The binder covers a largely hydrophobic face of a gp53-like domain-containing protein from Bacteroides, a surface formed mostly by β-strands and edged by loops and a few charged side chains. The starting design, an 86-residue minibinder, lays its helices 1 and 4 across this face. All structures here are computed, and every effect on binding is a prediction drawn from them, not a measurement.

Target sequence, possibly one domain of the protein: MSTKNLSQNGYYKLPDGLLIQWGTGGNGVNQIVYFPTSFYNTSYVVVTTAISSVMNSIVKMINGKNISYFKVYSVGPTIEAGEIFGWIAIGRWK

Starting binder, the first lead: SKSRLELILEFVFAVYEVYESETGVPSEEQVKELKRLAREALGGYPKAVKEAEKLIEEAKKSPSEARAKLKQVYKVAANVFMKELQ

Backbone model:
């Protein structure tokens, strides 16, 4: 049986153990993004997305992973508060 | 019938399964299936479909870069998903 929450910060769990989660990360150079639900281990893959065109010069680097969150560091031509961003993570819940 | 969001999620799952395979290199059969899924899931975004198809082909052709190319496919799909979610 699949379990899902298709909200803005949501997840989709498949019975075979696959899990995808998504949401919006905050602005700032350093951010911790908490998952709606935990992954089984840290083998999940995270990508970030631009929500606004003003993020063109800022790169979000994944610099830490936990089963309940991941850490993001913003890199750009200047040090400034980063833009909000979208993220999607996929891995396993069992 | 499945929603647009669900179709995109299923495409992402299919990409992830190749990404996590022993080599990360899609077989010829997997290339065909991933391209079919991309057209189904990303159909409202023609440029995204073309980008995904190109990256999937490149993953097959360049084994040392296959996972990097598949991660780019994942990012293409993620961008479409976030637009549909809003």

## Mutant 1: Y16V

Y16V is expected to reduce affinity, and the starting design remains the current lead. Binder Tyr16, on helix 1, lies against target Leu18, Ile90 and Gly91. The mutant cannot be placed reliably on the target, so its contacts are unknown, but valine is probably too short to cover this patch.

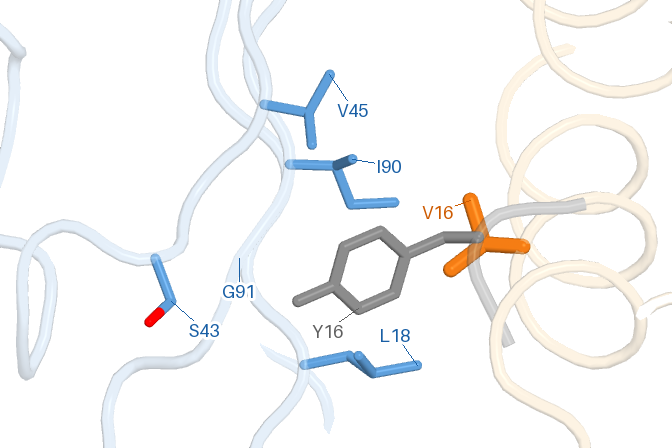
Y16V near target Leu18, Val45, Ile90 and Gly91, with the old side chain gray, the new one orange and target residues blue. Only one of the repeated predictions is pictured each time, with dashes for its possible hydrogen bonds; the discussion ignores those that don't recur across predictions.

## Mutant 2: K75N

K75N leaves predicted affinity essentially unchanged and is not kept. On helix 4, binder Lys75 hydrogen-bonds to the backbone of target Thr48, whereas asparagine rests against target Val47. Either the hydrogen bond contributes little or the new contact offsets its loss.

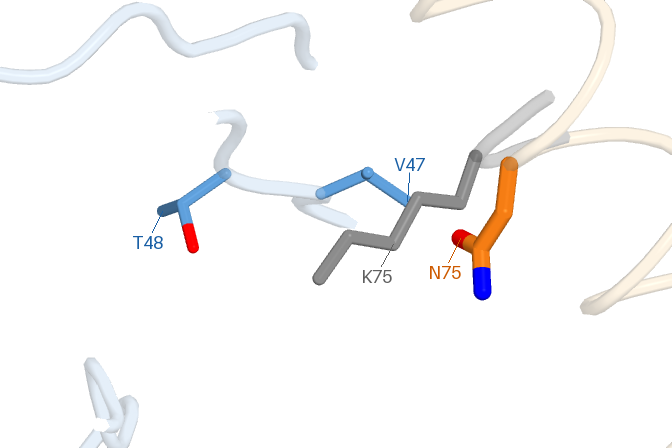
K75N beside target Val47 and Thr48.

## Mutant 3: Y16F

With Y16F the modelled interaction gets stronger, and this mutant becomes the current lead. Phenylalanine covers target Leu18, Ile90 and Gly91 just as tyrosine does, and binder Glu20 gains a salt bridge to target Arg92. Removing a hydroxyl may suit this nonpolar patch, although the ring's unchanged contacts do not themselves explain the gain.

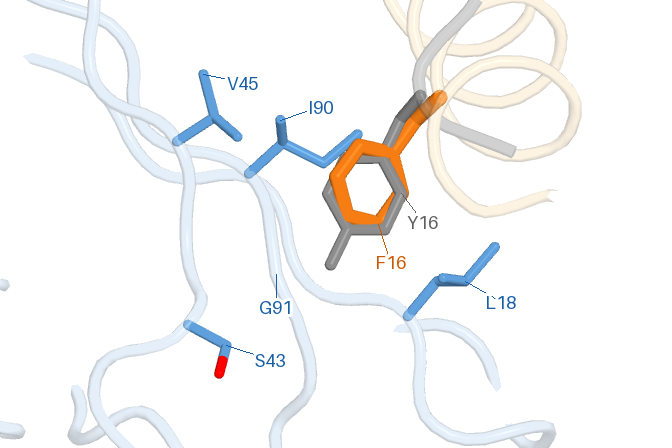
Y16F with target Leu18, Val45, Ile90 and Gly91.

## Mutant 4: F13K+E20R+A78V

Predicted affinity falls sharply with F13K+E20R+A78V, which is set aside. In the current lead, binder Phe13 sits among target Tyr12, Leu14, Leu18, Leu19, Ile20 and Ile90, binder Glu20 pairs with target Arg92, and binder Ala78 meets target Ile88. No dependable complex emerges for the mutant. Lost aromatic packing, repulsion from target Arg92 and crowding of target Ile88 are all plausible causes.

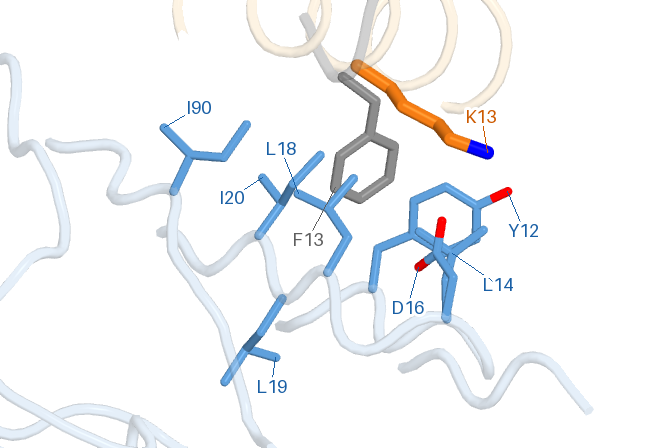
F13K among target Tyr12, Leu14, Asp16, Leu18, Ile20 and Ile90.

## Mutant 5: L9Q+E10K+E17F

L9Q+E10K+E17F is predicted to be very harmful, so the current lead stands. Before the edits, binder Leu9 nestles against target Tyr12, Ile20 and Trp22, binder Glu10 grazes target Tyr12, and binder Glu17 lies near the like-charged target Asp16. The mutant's binding mode is uncertain. A polar glutamine in a hydrophobic pocket is a likely liability, though the other edits may contribute.

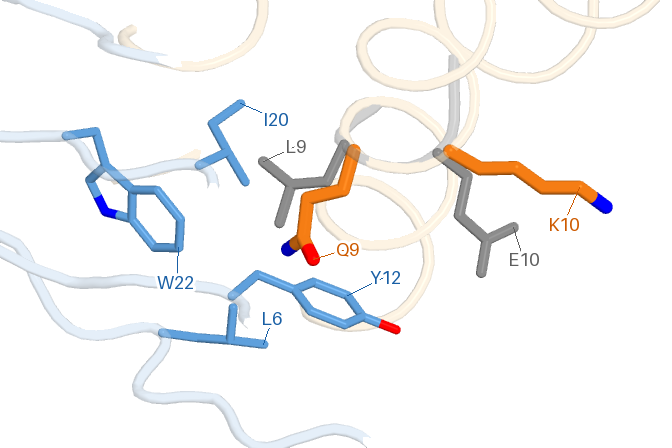
L9Q and E10K laid onto the earlier design's pose, near target Leu6, Tyr12, Ile20 and Trp22.

## Mutant 6: F13R+Y74M+K75A

F13R+Y74M+K75A is expected to enhance affinity greatly, and all three edits carry forward. Binder Arg13 retains only target Leu18 from the phenylalanine's broad patch. On helix 4, Met74 keeps target Val47 but gives up the tyrosine's contacts with target Val45, Ile88 and Ile90, including its hydrogen bonds to the target backbone. Binder Ala75 meets target Val47 in place of the lysine's bond to target Thr48.

Elsewhere, binder Val12 reaches target Ile90, and binder Asn79 hydrogen-bonds to target Thr49 and the Ala50 backbone. Binder Glu17 no longer sits close to target Asp16, while binder Glu20 loses its salt bridge and binder Met82 leaves target Thr49. Local losses cannot explain so large a gain. Removing bulky rings may let the helices settle better, but no single edit can be credited.

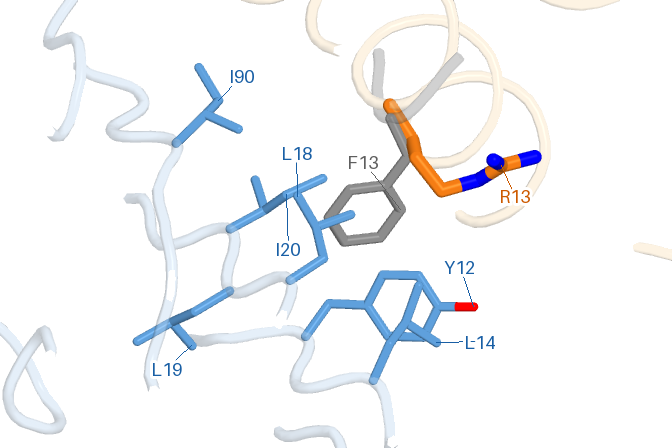
F13R with target Tyr12, Leu14, Leu18, Ile20 and Ile90.

## Mutant 7: V12L

Predicted affinity rises with V12L, making this mutant the current lead. On helix 1, binder Leu12 keeps the valine's contacts with target Ile20 and Ile90 and extends to Ile88. The longer aliphatic chain probably fills the space between these isoleucines better. Binder Glu20 also regains target Arg92, binder Met74 reaches target Ile90, and binder Leu85 touches target Ser7.

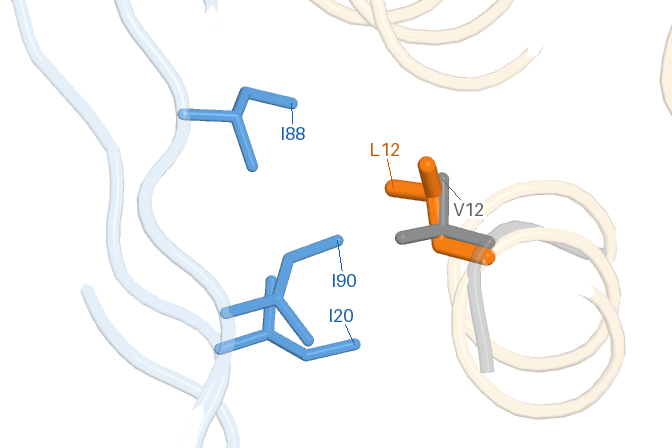
V12L among target Ile20, Ile88 and Ile90.

## Mutant 8: L9A

The modelled interaction gets much weaker with L9A, which is dropped. Binder Ala9 still touches target Tyr12 but cannot reach Ile20 or Trp22, and binder Leu12 loses target Ile88 and Ile90. Binder Met82 and Leu85 now contact target Trp22, apparently without compensating. This isolated edit suggests that Leu9 anchors helix 1 and supports the packing around it.

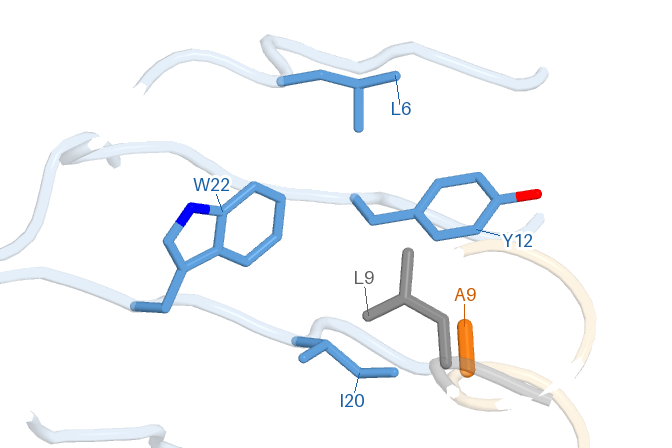
L9A near target Leu6, Tyr12, Ile20 and Trp22.

## Mutant 9: F16Y

F16Y is predicted to be harmless but brings no benefit, so phenylalanine stays. Either ring covers target Leu18, Ile90 and Gly91, although with tyrosine binder Leu12 loses target Ile20 and binder Glu20 loses target Arg92. The advantage of phenylalanine in mutant 3 thus seems to depend on the surrounding design.

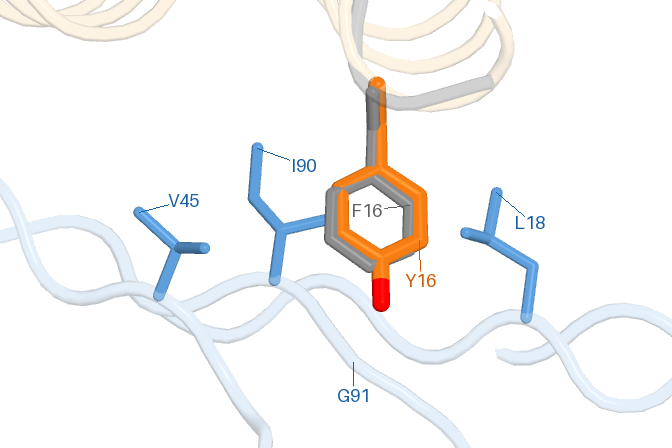
F16Y beside target Leu18, Val45, Ile90 and Gly91.

## Mutant 10: L12F+A75R+L85G

L12F+A75R+L85G is expected to reduce affinity and is not adopted. Binder Phe12 holds target Ile88 but loses Ile20 and Ile90, while binder Arg75, like alanine, meets target Val47. Binder Gly85 only skims target Ser7, whereas leucine lies against target Ser7 and Gln8 and makes a backbone hydrogen bond to the latter. The salt bridge from binder Glu6 to target Lys4 also disappears. A rigid ring may fit poorly among the isoleucines, and glycine may loosen helix 4, but these effects cannot be separated.

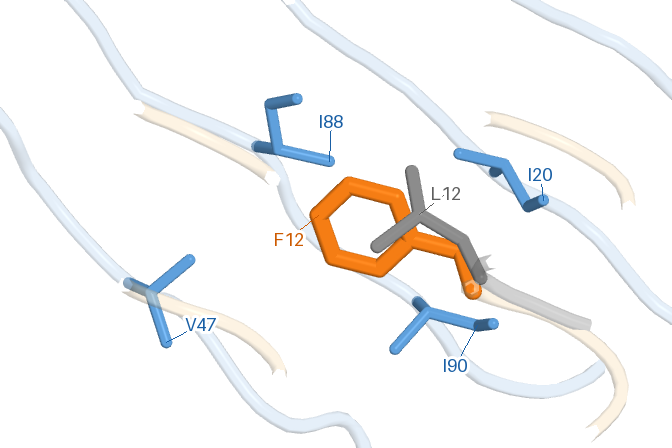
L12F with target Ile20, Val47, Ile88 and Ile90.

## Mutant 11: N79S

Predicted affinity holds steady with N79S, and the current lead is retained. Binder Asn79 hydrogen-bonds to target Thr49 and the Ala50 backbone, while the shorter serine merely brushes Thr49. These bonds seem dispensable, perhaps because water satisfies the same groups about as well.

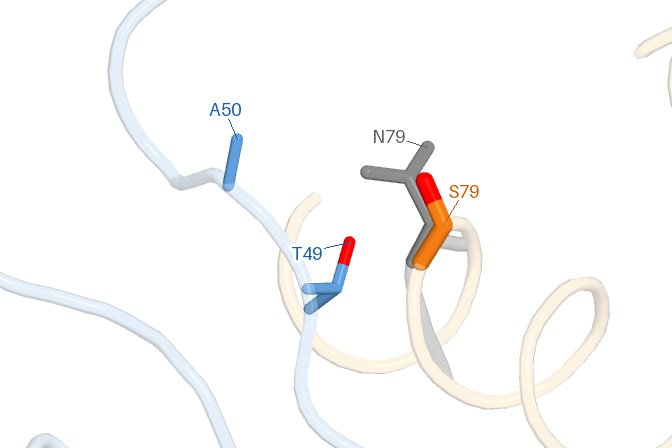
N79S next to target Thr49 and Ala50.

## Mutant 12: R13W+K71I+F81M

With R13W+K71I+F81M the modelled interaction gets weaker, and none of the edits is kept. In the current lead, binder Arg13 lies along target Leu14 and Leu18 and forms a salt bridge with target Asp16. Tryptophan preserves the leucine contacts but not the charge pair. Binder Ile71 scarcely reaches target Val45 and Val47, which the longer lysine covers, and binder Met81 keeps the phenylalanine's partners, target Trp22 and Ile88. The lost salt bridge or thinner packing could account for the decline.

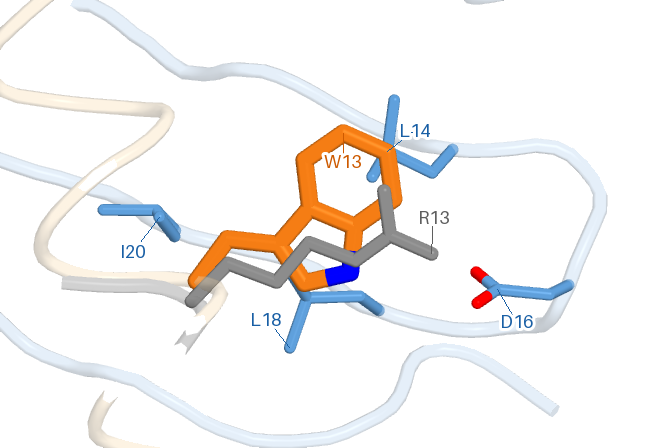
R13W near target Leu14, Asp16, Leu18 and Ile20.

## Mutant 13: L9E+L12R+F81D

Predicted affinity falls steeply with L9E+L12R+F81D, which is discarded. The original side chains together cover target Tyr12, Ile20, Trp22, Ile88 and Ile90, and without them no credible bound arrangement is found. Burying charges against this hydrophobic surface would probably be costly, although each edit's share is unknown.

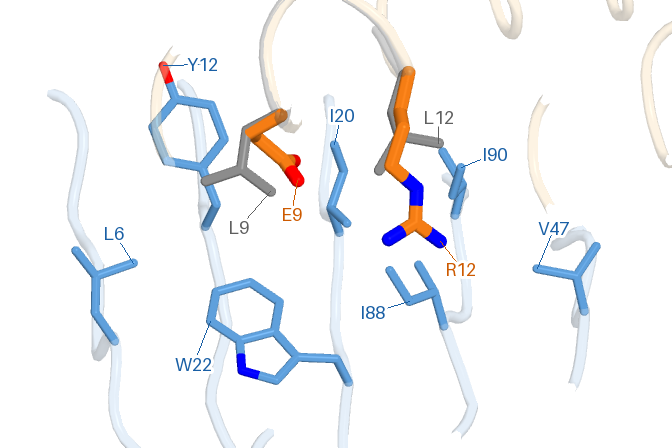
L12R and L9E laid onto the earlier design's pose, with target Tyr12, Ile20, Trp22, Ile88 and Ile90.

## Mutant 14: Q86R

Q86R is predicted to be neutral and is not carried forward. The binder's terminal Gln86 makes only glancing contact with target Gln8 and Ile51, and arginine just grazes Gln8. This position is probably too peripheral for the added charge to matter.

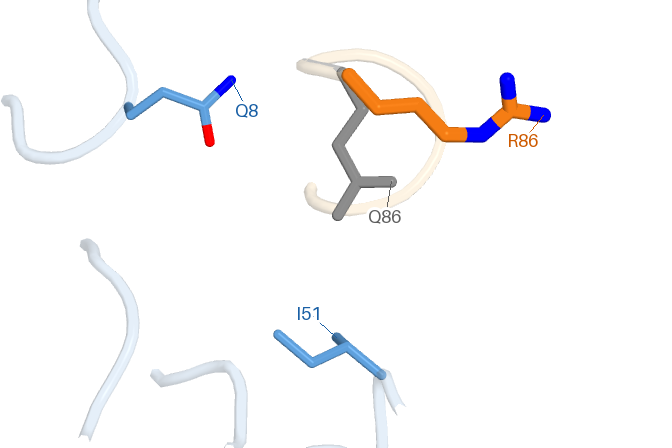
Q86R beside target Gln8 and Ile51.

## Mutant 15: F16Y+L85N+Q86E

The modelled interaction is about as strong with F16Y+L85N+Q86E, and the current lead stays. Binder Tyr16 keeps target Leu18 and Ile90 but not Gly91. Binder Asn85 trades the leucine's contacts with target Ser7 and Gln8 for a hydrogen bond to the Ser7 backbone, and binder Glu86 has no lasting partner. Binder Met82 gains target Trp87 and Ile88, while the losses at binder Leu12 and Glu20 seen in mutant 9 recur. The binder's C-terminal end appears to tolerate polar residues.

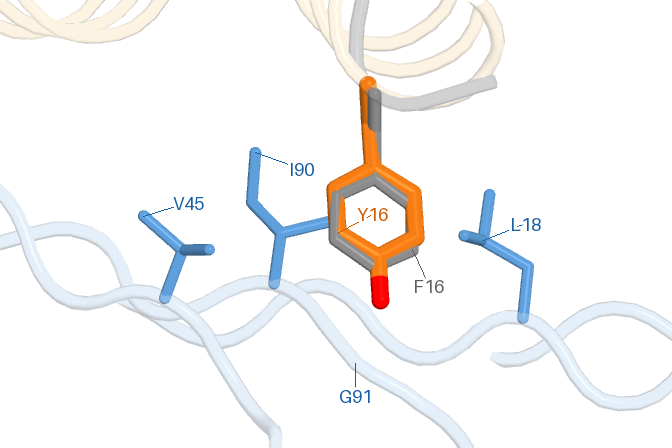
F16Y with target Leu18, Val45, Ile90 and Gly91.

## Mutant 16: F16V

F16V is predicted to be harmful, so phenylalanine remains. Binder Val16 reaches target Ile90 but neither Leu18 nor Gly91. Binder Leu12 also loses target Ile20, binder Met74 loses target Ile90, and binder Glu20 loses its salt bridge. As in mutant 1, valine seems too small to replace a ring here.

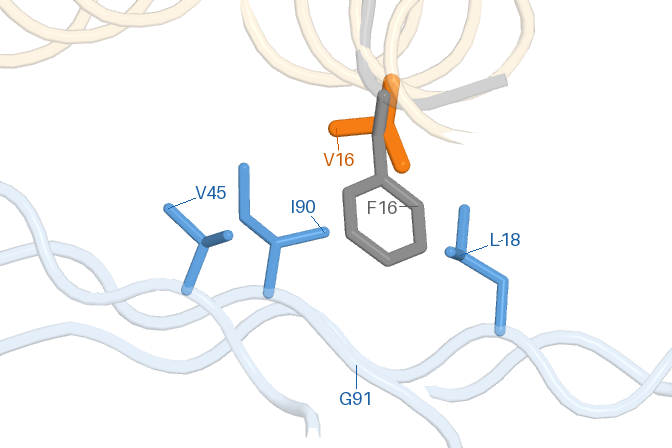
F16V near target Leu18, Val45, Ile90 and Gly91.

## Mutant 17: M82F

M82F makes little difference to predicted affinity and is not kept. Binder Met82 touches target Thr49 and Gly86, and phenylalanine adds target Trp22, Gly23, Ile51, Trp87 and Ile88. However, binder Leu12 loses target Ile20, and binder Leu85 loses its backbone hydrogen bond to target Gln8. These losses may cancel the benefit of the wider footprint.

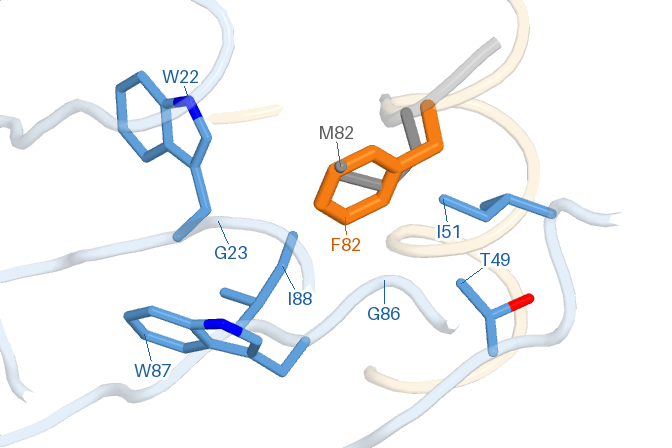
M82F among target Trp22, Gly23, Thr49, Ile51, Gly86, Trp87 and Ile88.

## The final design and the target's preferences

The best design overall is mutant 7, which carries V12L+F13R+Y16F+Y74M+K75A. Its interface is modelled with confidence, and its predicted affinity is far above that of the start.

Final binder: SKSRLELILEFLRAVFEVYESETGVPSEEQVKELKRLAREALGGYPKAVKEAEKLIEEAKKSPSEARAKLKQVMAVAANVFMKELQ

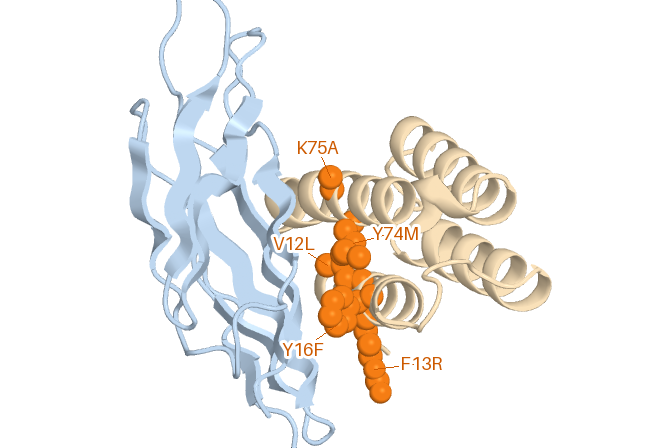
The final complex, with the target pale blue, the binder pale orange and side chains that differ from the start as orange spheres.

The predictions favor a hydrophobic ridge on binder helix 1: Leu9 against target Tyr12, Ile20 and Trp22, Leu12 among target Ile20, Ile88 and Ile90, and an aromatic ring at position 16 over target Leu18, Ile90 and Gly91. On helix 4, binder Met74, Ala78 and Phe81 complete the nonpolar cover of target Val47, Ile90, Ile88 and Trp22. Binder Arg13, Met74 and Ala75 are favored as a set, with their individual contributions unresolved.

At the rim, binder Glu6, Arg13 and Glu20 complement target Lys4, Asp16 and Arg92, though no single edit isolates the value of these pairs. Binder positions 75, 79, 82, 85 and 86 accept at least some substitution. The predictions argue against shrinking binder position 9 or 16 and, from combined edits, against placing polar or charged side chains in the hydrophobic center.